The target was fms-related tyrosine kinase 3 ligand-like isoform X2, from Lacertinae.

Target sequence: MIWRHATPESFVVFVLLLLFLTQCESSKNCVFQHVPFESTNNTQLFLSKIKDLKQYLLLNYPVDMPSNLKPDGFCQEVWEVHLINKKLKHLASVSGIMLERMFFNITTHIVSFIKGCNIEDSCVRFVGTNITQFLNPVPYHIGNLADKMEKLIELKESADYSNCTIIQCQPEAPKVPGNARLSLQSTFGE

Starting nanobody, numbered sequentially along the chain: QVQLVETGGGLVQAGGSLRLSCAASGRTSIIYTTAWFRQAPGTEREFVALIFWGGGTKYADSVKGRFVISRDNDKNMAYLQMNSLKSEDTAIYYCGAMRVDDDYGAREPKYYGYWGQGTQVTVSS

All structures and outcomes described here were predicted by computer, and none was tested experimentally.

The first step made the mutation I30R in the binder's CDR1, where the backbone of Ile30 formed a hydrogen bond with the target's Asn41. The variant ranked far lower, and the starting nanobody remained the working design. No reliable binding mode emerged for it. Since arginine could in principle make the same backbone bond, the cause probably lay in exchanging a compact hydrophobic side chain for a long, charged one.

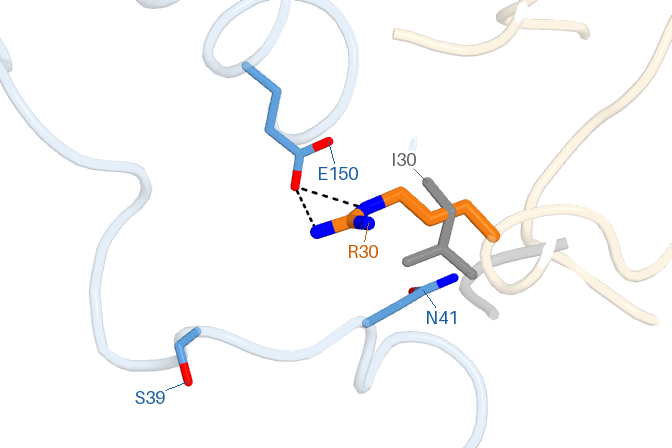
I30R is shown with the old side chain in gray, the new one in orange, and the target's Ser39, Asn41 and Glu150 in blue. Dashes in these pictures mark polar contacts in a single prediction; the text goes by what most predictions agree on, which may be fewer bonds.

In CDR3, Tyr104 rested against the target's Asn136, Pro137 and Tyr140. The second step, Y104W, improved predicted binding and gave a new working design. Trp104 covered the same residues and added a backbone hydrogen bond to Tyr140. That target tyrosine also gained packing from the binder's Asp102 and a bond from the backbone of Gly105, while in CDR1 Tyr32 lost touch with the target's Asn41. The broader indole ring may have fitted the proline and tyrosine surface better, settling the neighbouring loop around it.

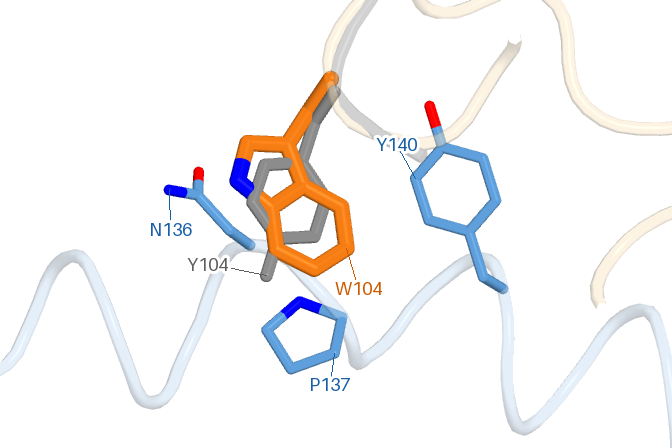
Y104W is shown beside the target's Asn136, Pro137 and Tyr140.

Step three, Y111M, altered another CDR3 residue that lay against the target's Tyr140. Predicted affinity was much lower, so Tyr111 was kept. The variant could not be placed on the target with confidence. Methionine is hydrophobic but flexible, and it may have been a poor substitute for a flat, rigid ring next to another aromatic side chain.

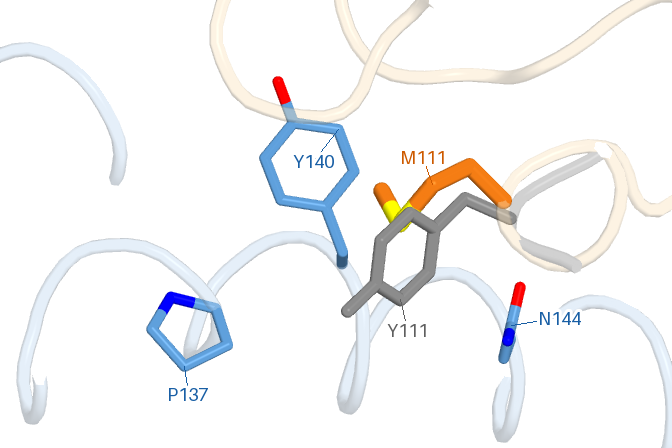
Y111M is overlaid on the earlier design's pose, with the target's Pro137, Tyr140 and Asn144.

The fourth step, W104S, replaced the tryptophan that covered the target's Asn136, Pro137 and Tyr140. Predicted binding was greatly reduced, and Trp104 stayed. The prediction gave no dependable arrangement of the complex. A small, polar serine presumably offered too little surface for the patch that the ring had occupied.

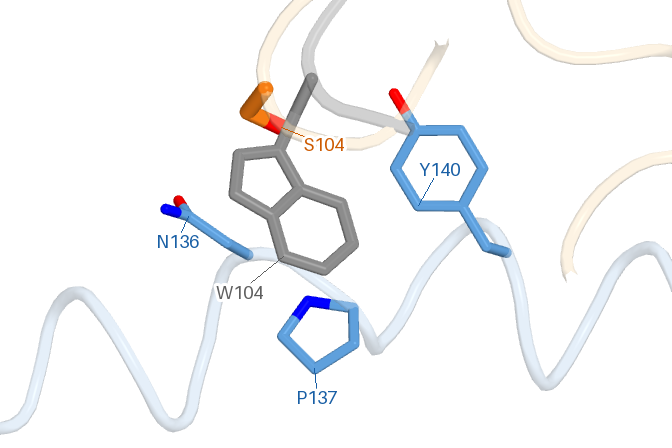
W104S appears with the target's Asn136, Pro137 and Tyr140.

Ala106 of CDR3 only grazed the target's Tyr140. With A106Y, the fifth step, the design ranked far lower, and the mutation was discarded. Its position on the target was too uncertain for contacts to be read. The faint original contact did not explain so large a loss, although a bulky ring may have been hard to accommodate within the loop's own fold.

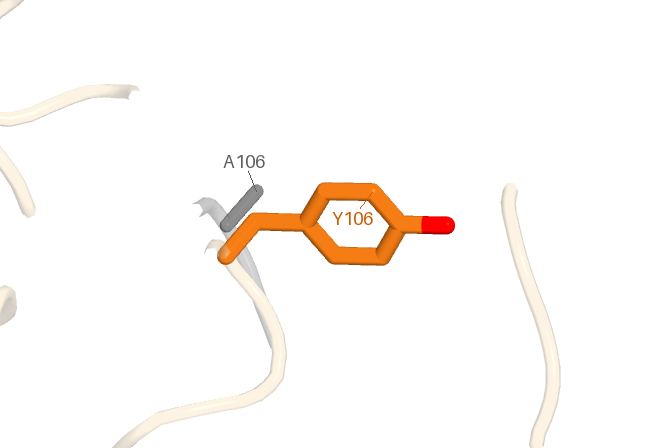
A106Y is laid onto the earlier design's pose, with no target residue close enough to be drawn.

Step six introduced Y111T in place of the binder tyrosine that leaned on the target's Tyr140. The result was a much lower predicted affinity, which left the working design as it was. No convincing complex was obtained. Threonine retains a hydroxyl group but has neither the reach nor the flat face of tyrosine, suggesting that a hydroxyl alone was not what this position needed.

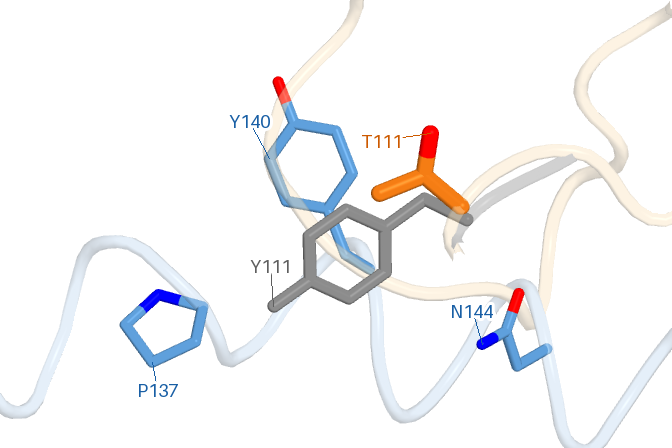
Y111T is superimposed on the earlier design's pose near the target's Pro137, Tyr140 and Asn144.

In step seven, A106V modestly enlarged the alanine at the edge of the target's Tyr140. Predicted binding was sharply reduced, and alanine was retained. The variant had no well-defined placement. Valine is much smaller than tyrosine, but it branches next to the backbone, so the two results together suggested that the loop had little tolerance for added bulk here.

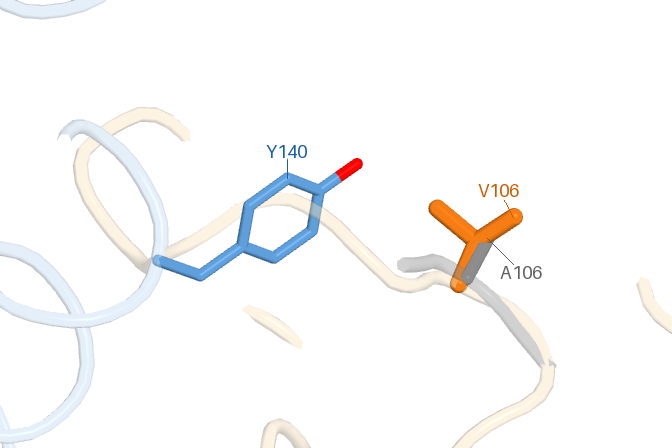
A106V is overlaid on the earlier design's pose beside the target's Tyr140.

The eighth step was G105E, at the CDR3 glycine whose backbone was hydrogen-bonded to the target's Tyr140. This variant ranked far below the working design and was set aside. Its contacts could not be assigned reliably. Glycine can adopt backbone angles that are costly for other residues, and the loop may have relied on that freedom to turn around Tyr140.

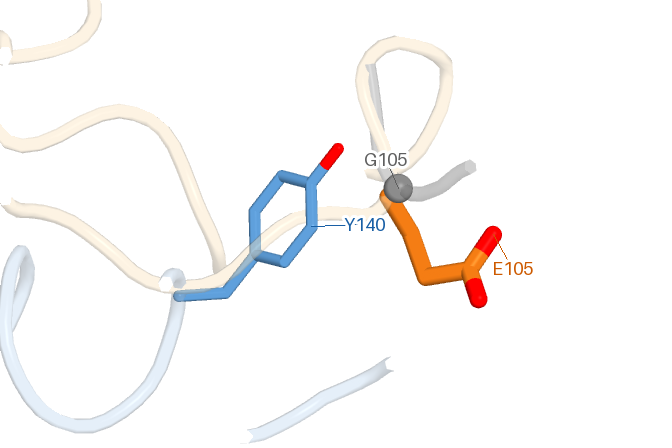
G105E is shown on the earlier design's pose with the target's Tyr140.

Step nine made Y32L in CDR1, where Tyr32 lay against the target's Gln44. Predicted affinity was higher, and the mutation joined Y104W in the working design. Leu32 packed against the target's Thr40 and Thr43 instead, and Val100 in CDR3 gained contact with the target's Phe37 and Leu47. The shorter aliphatic side chain may have suited the threonine methyl groups, while letting CDR3 settle closer to the adjacent hydrophobic surface.

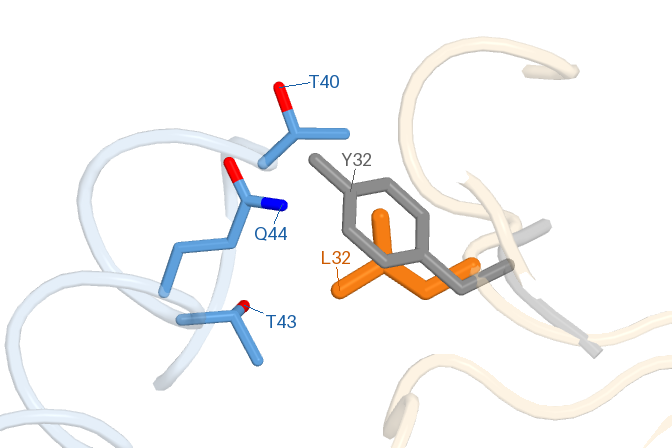
Y32L is shown among the target's Thr40, Thr43 and Gln44.

The tenth step, Y111L, put leucine where the binder's tyrosine met the target's Tyr140. Predicted binding was strongly reduced, and the mutation was not carried forward. No trustworthy binding geometry was found. With methionine, threonine and leucine all falling short, the simplest reading was that position 111 depended on the shape of an aromatic ring, and that hydrophobicity alone was insufficient.

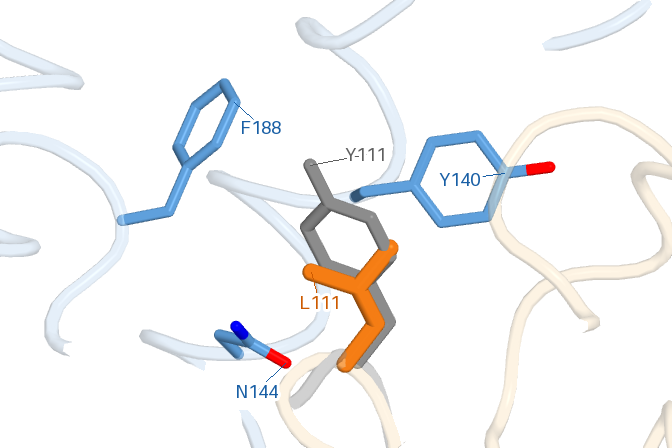
Y111L is laid onto the earlier design's pose, with the target's Tyr140, Asn144 and Phe188.

Leu32, in contact with the target's Thr40 and Thr43, was the site of step eleven, L32P. The proline variant ranked much lower, so leucine remained. The prediction did not settle on a credible complex. Proline restricts the backbone and removes its amide hydrogen, so it may have distorted CDR1 as well as giving up the reach of leucine toward the threonines.

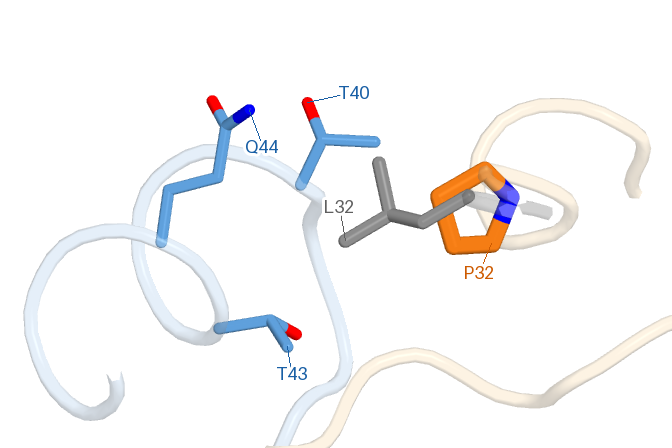
L32P is superimposed on the earlier design's pose beside the target's Thr40, Thr43 and Gln44.

Step twelve, G105L, added a hydrophobic side chain to the glycine that bonded through its backbone to the target's Tyr140. Predicted affinity came out far lower, and Gly105 was preserved. How this variant would sit on the target was unresolved. That a charged and a nonpolar replacement fared alike pointed to a need for glycine's flexibility or small size, rather than to any particular problem with charge.

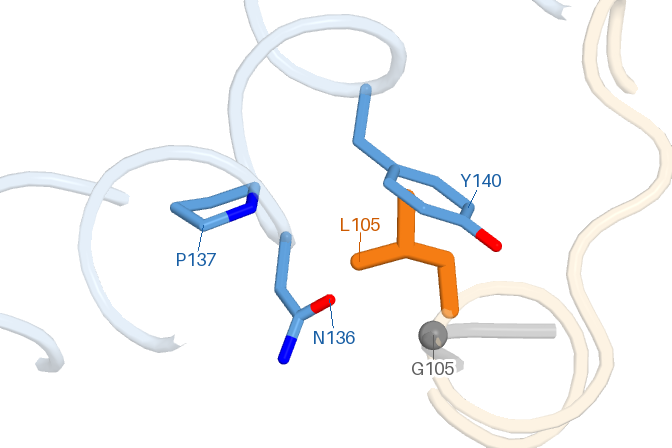
G105L is overlaid on the earlier design's pose near the target's Asn136, Pro137 and Tyr140.

Near the end of CDR3, the backbone of Gly113 made a hydrogen bond to the target's Lys151. The thirteenth step, G113M, greatly reduced predicted binding and was not kept. Met113 packed against the target's Asn144 and Asp147, but the bond to Lys151 was gone. Elsewhere in the binder, Val100 left the target's Phe37, Trp104 lost its backbone bond to the target's Tyr140, and Tyr114 lost its hydrogen bond to the target's Glu150. Making room for methionine apparently shifted the loop, so that a local gain in packing came with losses across the interface.

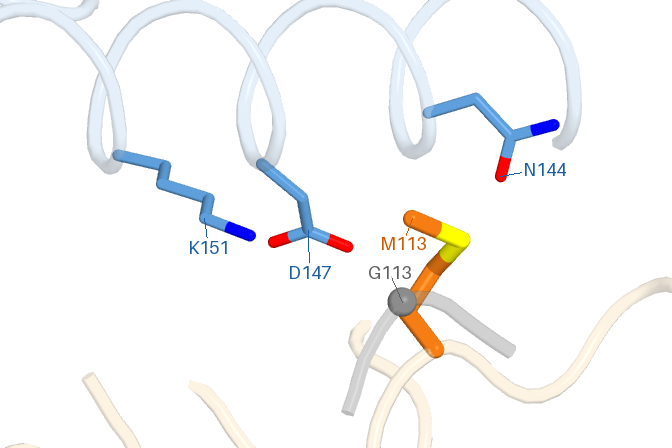
G113M appears with the target's Asn144, Asp147 and Lys151.

In step fourteen, W104V substituted a small hydrophobic residue for the ring spanning the target's Asn136, Pro137 and Tyr140. It ranked far lower, and the working design kept its tryptophan. Val104 maintained the backbone bond to Tyr140 but packed only against Asn136, and the binder's Asp102 and Gly105 each lost a hydrogen bond to Tyr140. Together with the serine and tyrosine results, this suggested that a large ring both covered the patch and held its neighbours in place.

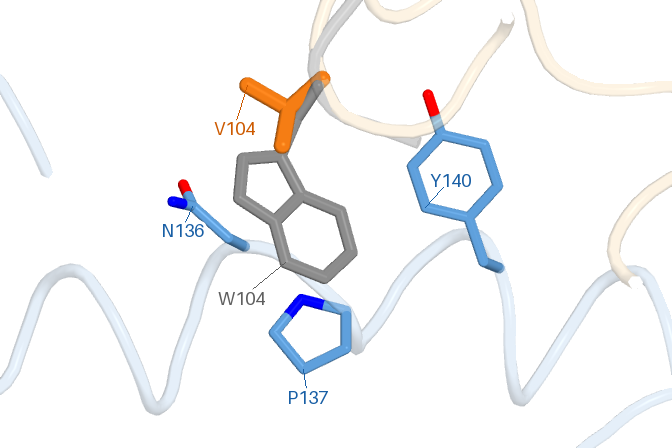
W104V is shown beside the target's Asn136, Pro137 and Tyr140.

Step fifteen was I30E, at an isoleucine that by then only brushed the target's Phe37, Glu38 and Thr40. Predicted affinity was much lower, and Ile30 stayed. The variant could not be positioned reliably. Repulsion from the target's Glu38 was conceivable, but positively charged arginine had also fared badly, so a better inference was that the hydrophobic isoleucine helped to organize CDR1.

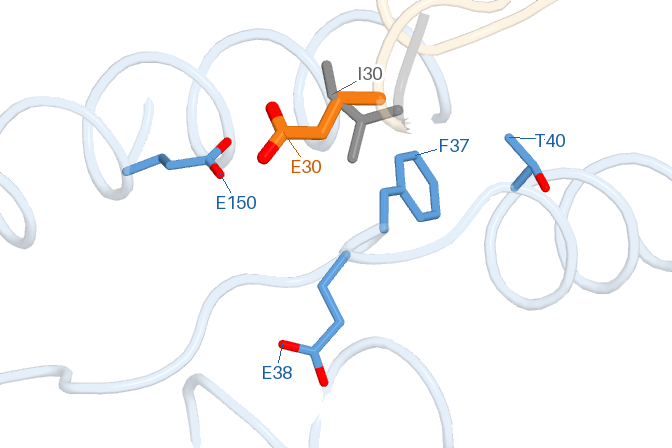
I30E is laid onto the earlier design's pose, with the target's Phe37, Glu38, Thr40 and Glu150.

The sixteenth step, S29T, added a methyl group to a CDR1 serine in marginal contact with the target's Thr40. Predicted binding was essentially unchanged, and the working design retained Ser29. Thr29 touched Thr40 just as lightly, consistent with a conservative change at the rim of the interface.

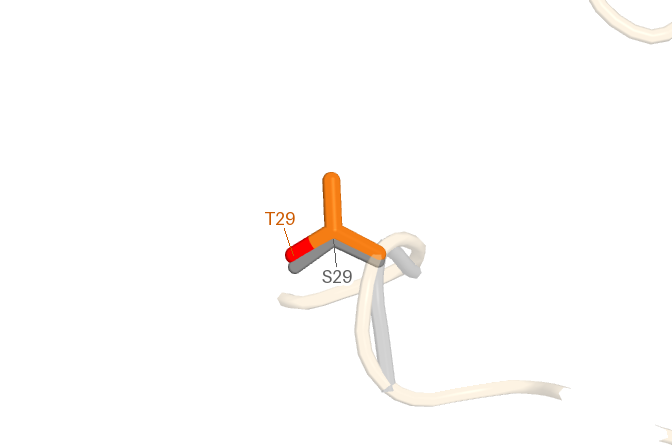
S29T is shown with no target residue near enough to be drawn.

The best design overall carried Y32L and Y104W. It ranked far higher than the starting nanobody, although its interface was predicted with only moderate confidence.

Final sequence: QVQLVETGGGLVQAGGSLRLSCAASGRTSIILTTAWFRQAPGTEREFVALIFWGGGTKYADSVKGRFVISRDNDKNMAYLQMNSLKSEDTAIYYCGAMRVDDDWGAREPKYYGYWGQGTQVTVSS

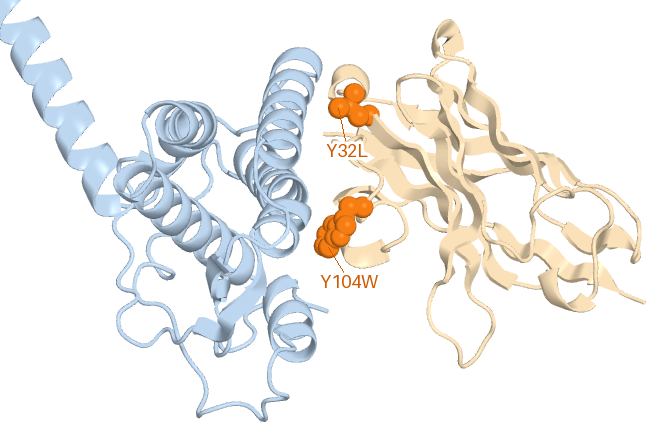
The whole final complex is shown with the target in pale blue, the binder in pale orange, and the side chains changed by Y32L and Y104W as orange spheres.

Taken together, the predictions favored a binder whose CDR3 surrounded the target's Tyr140. The binder's Met98, Val100, Asp102, Trp104 and Tyr111 all packed against it, with backbone hydrogen bonds from Asp102, Trp104 and Gly105. Position 104 did best with a large aromatic side chain, tryptophan above tyrosine, and position 111 preferred its tyrosine to every nonaromatic replacement tried. In CDR1, leucine at position 32 suited the target's Thr40 and Thr43.

A polar network completed the modelled interface. The binder's Arg99 formed salt bridges with the target's Asp147 and Glu150, Tyr114 hydrogen-bonded to the same pair, and Arg27 also paired with Glu150. Gln1 of the binder lay against the target's Lys151 and Glu154, and the backbone of Lys110 bonded to the target's Asn144. These binder positions were never varied, so the value of positive charges and hydrogen bond donors opposite the acidic patch was inferred from contacts alone.

The predictions also favored leaving the small residues of CDR3 small, with glycine at 105 and 113 and alanine at 106. The changes to avoid were added bulk at those sites, a charge of either sign at 30, proline at 32, and removal of the aromatic rings at 104 and 111.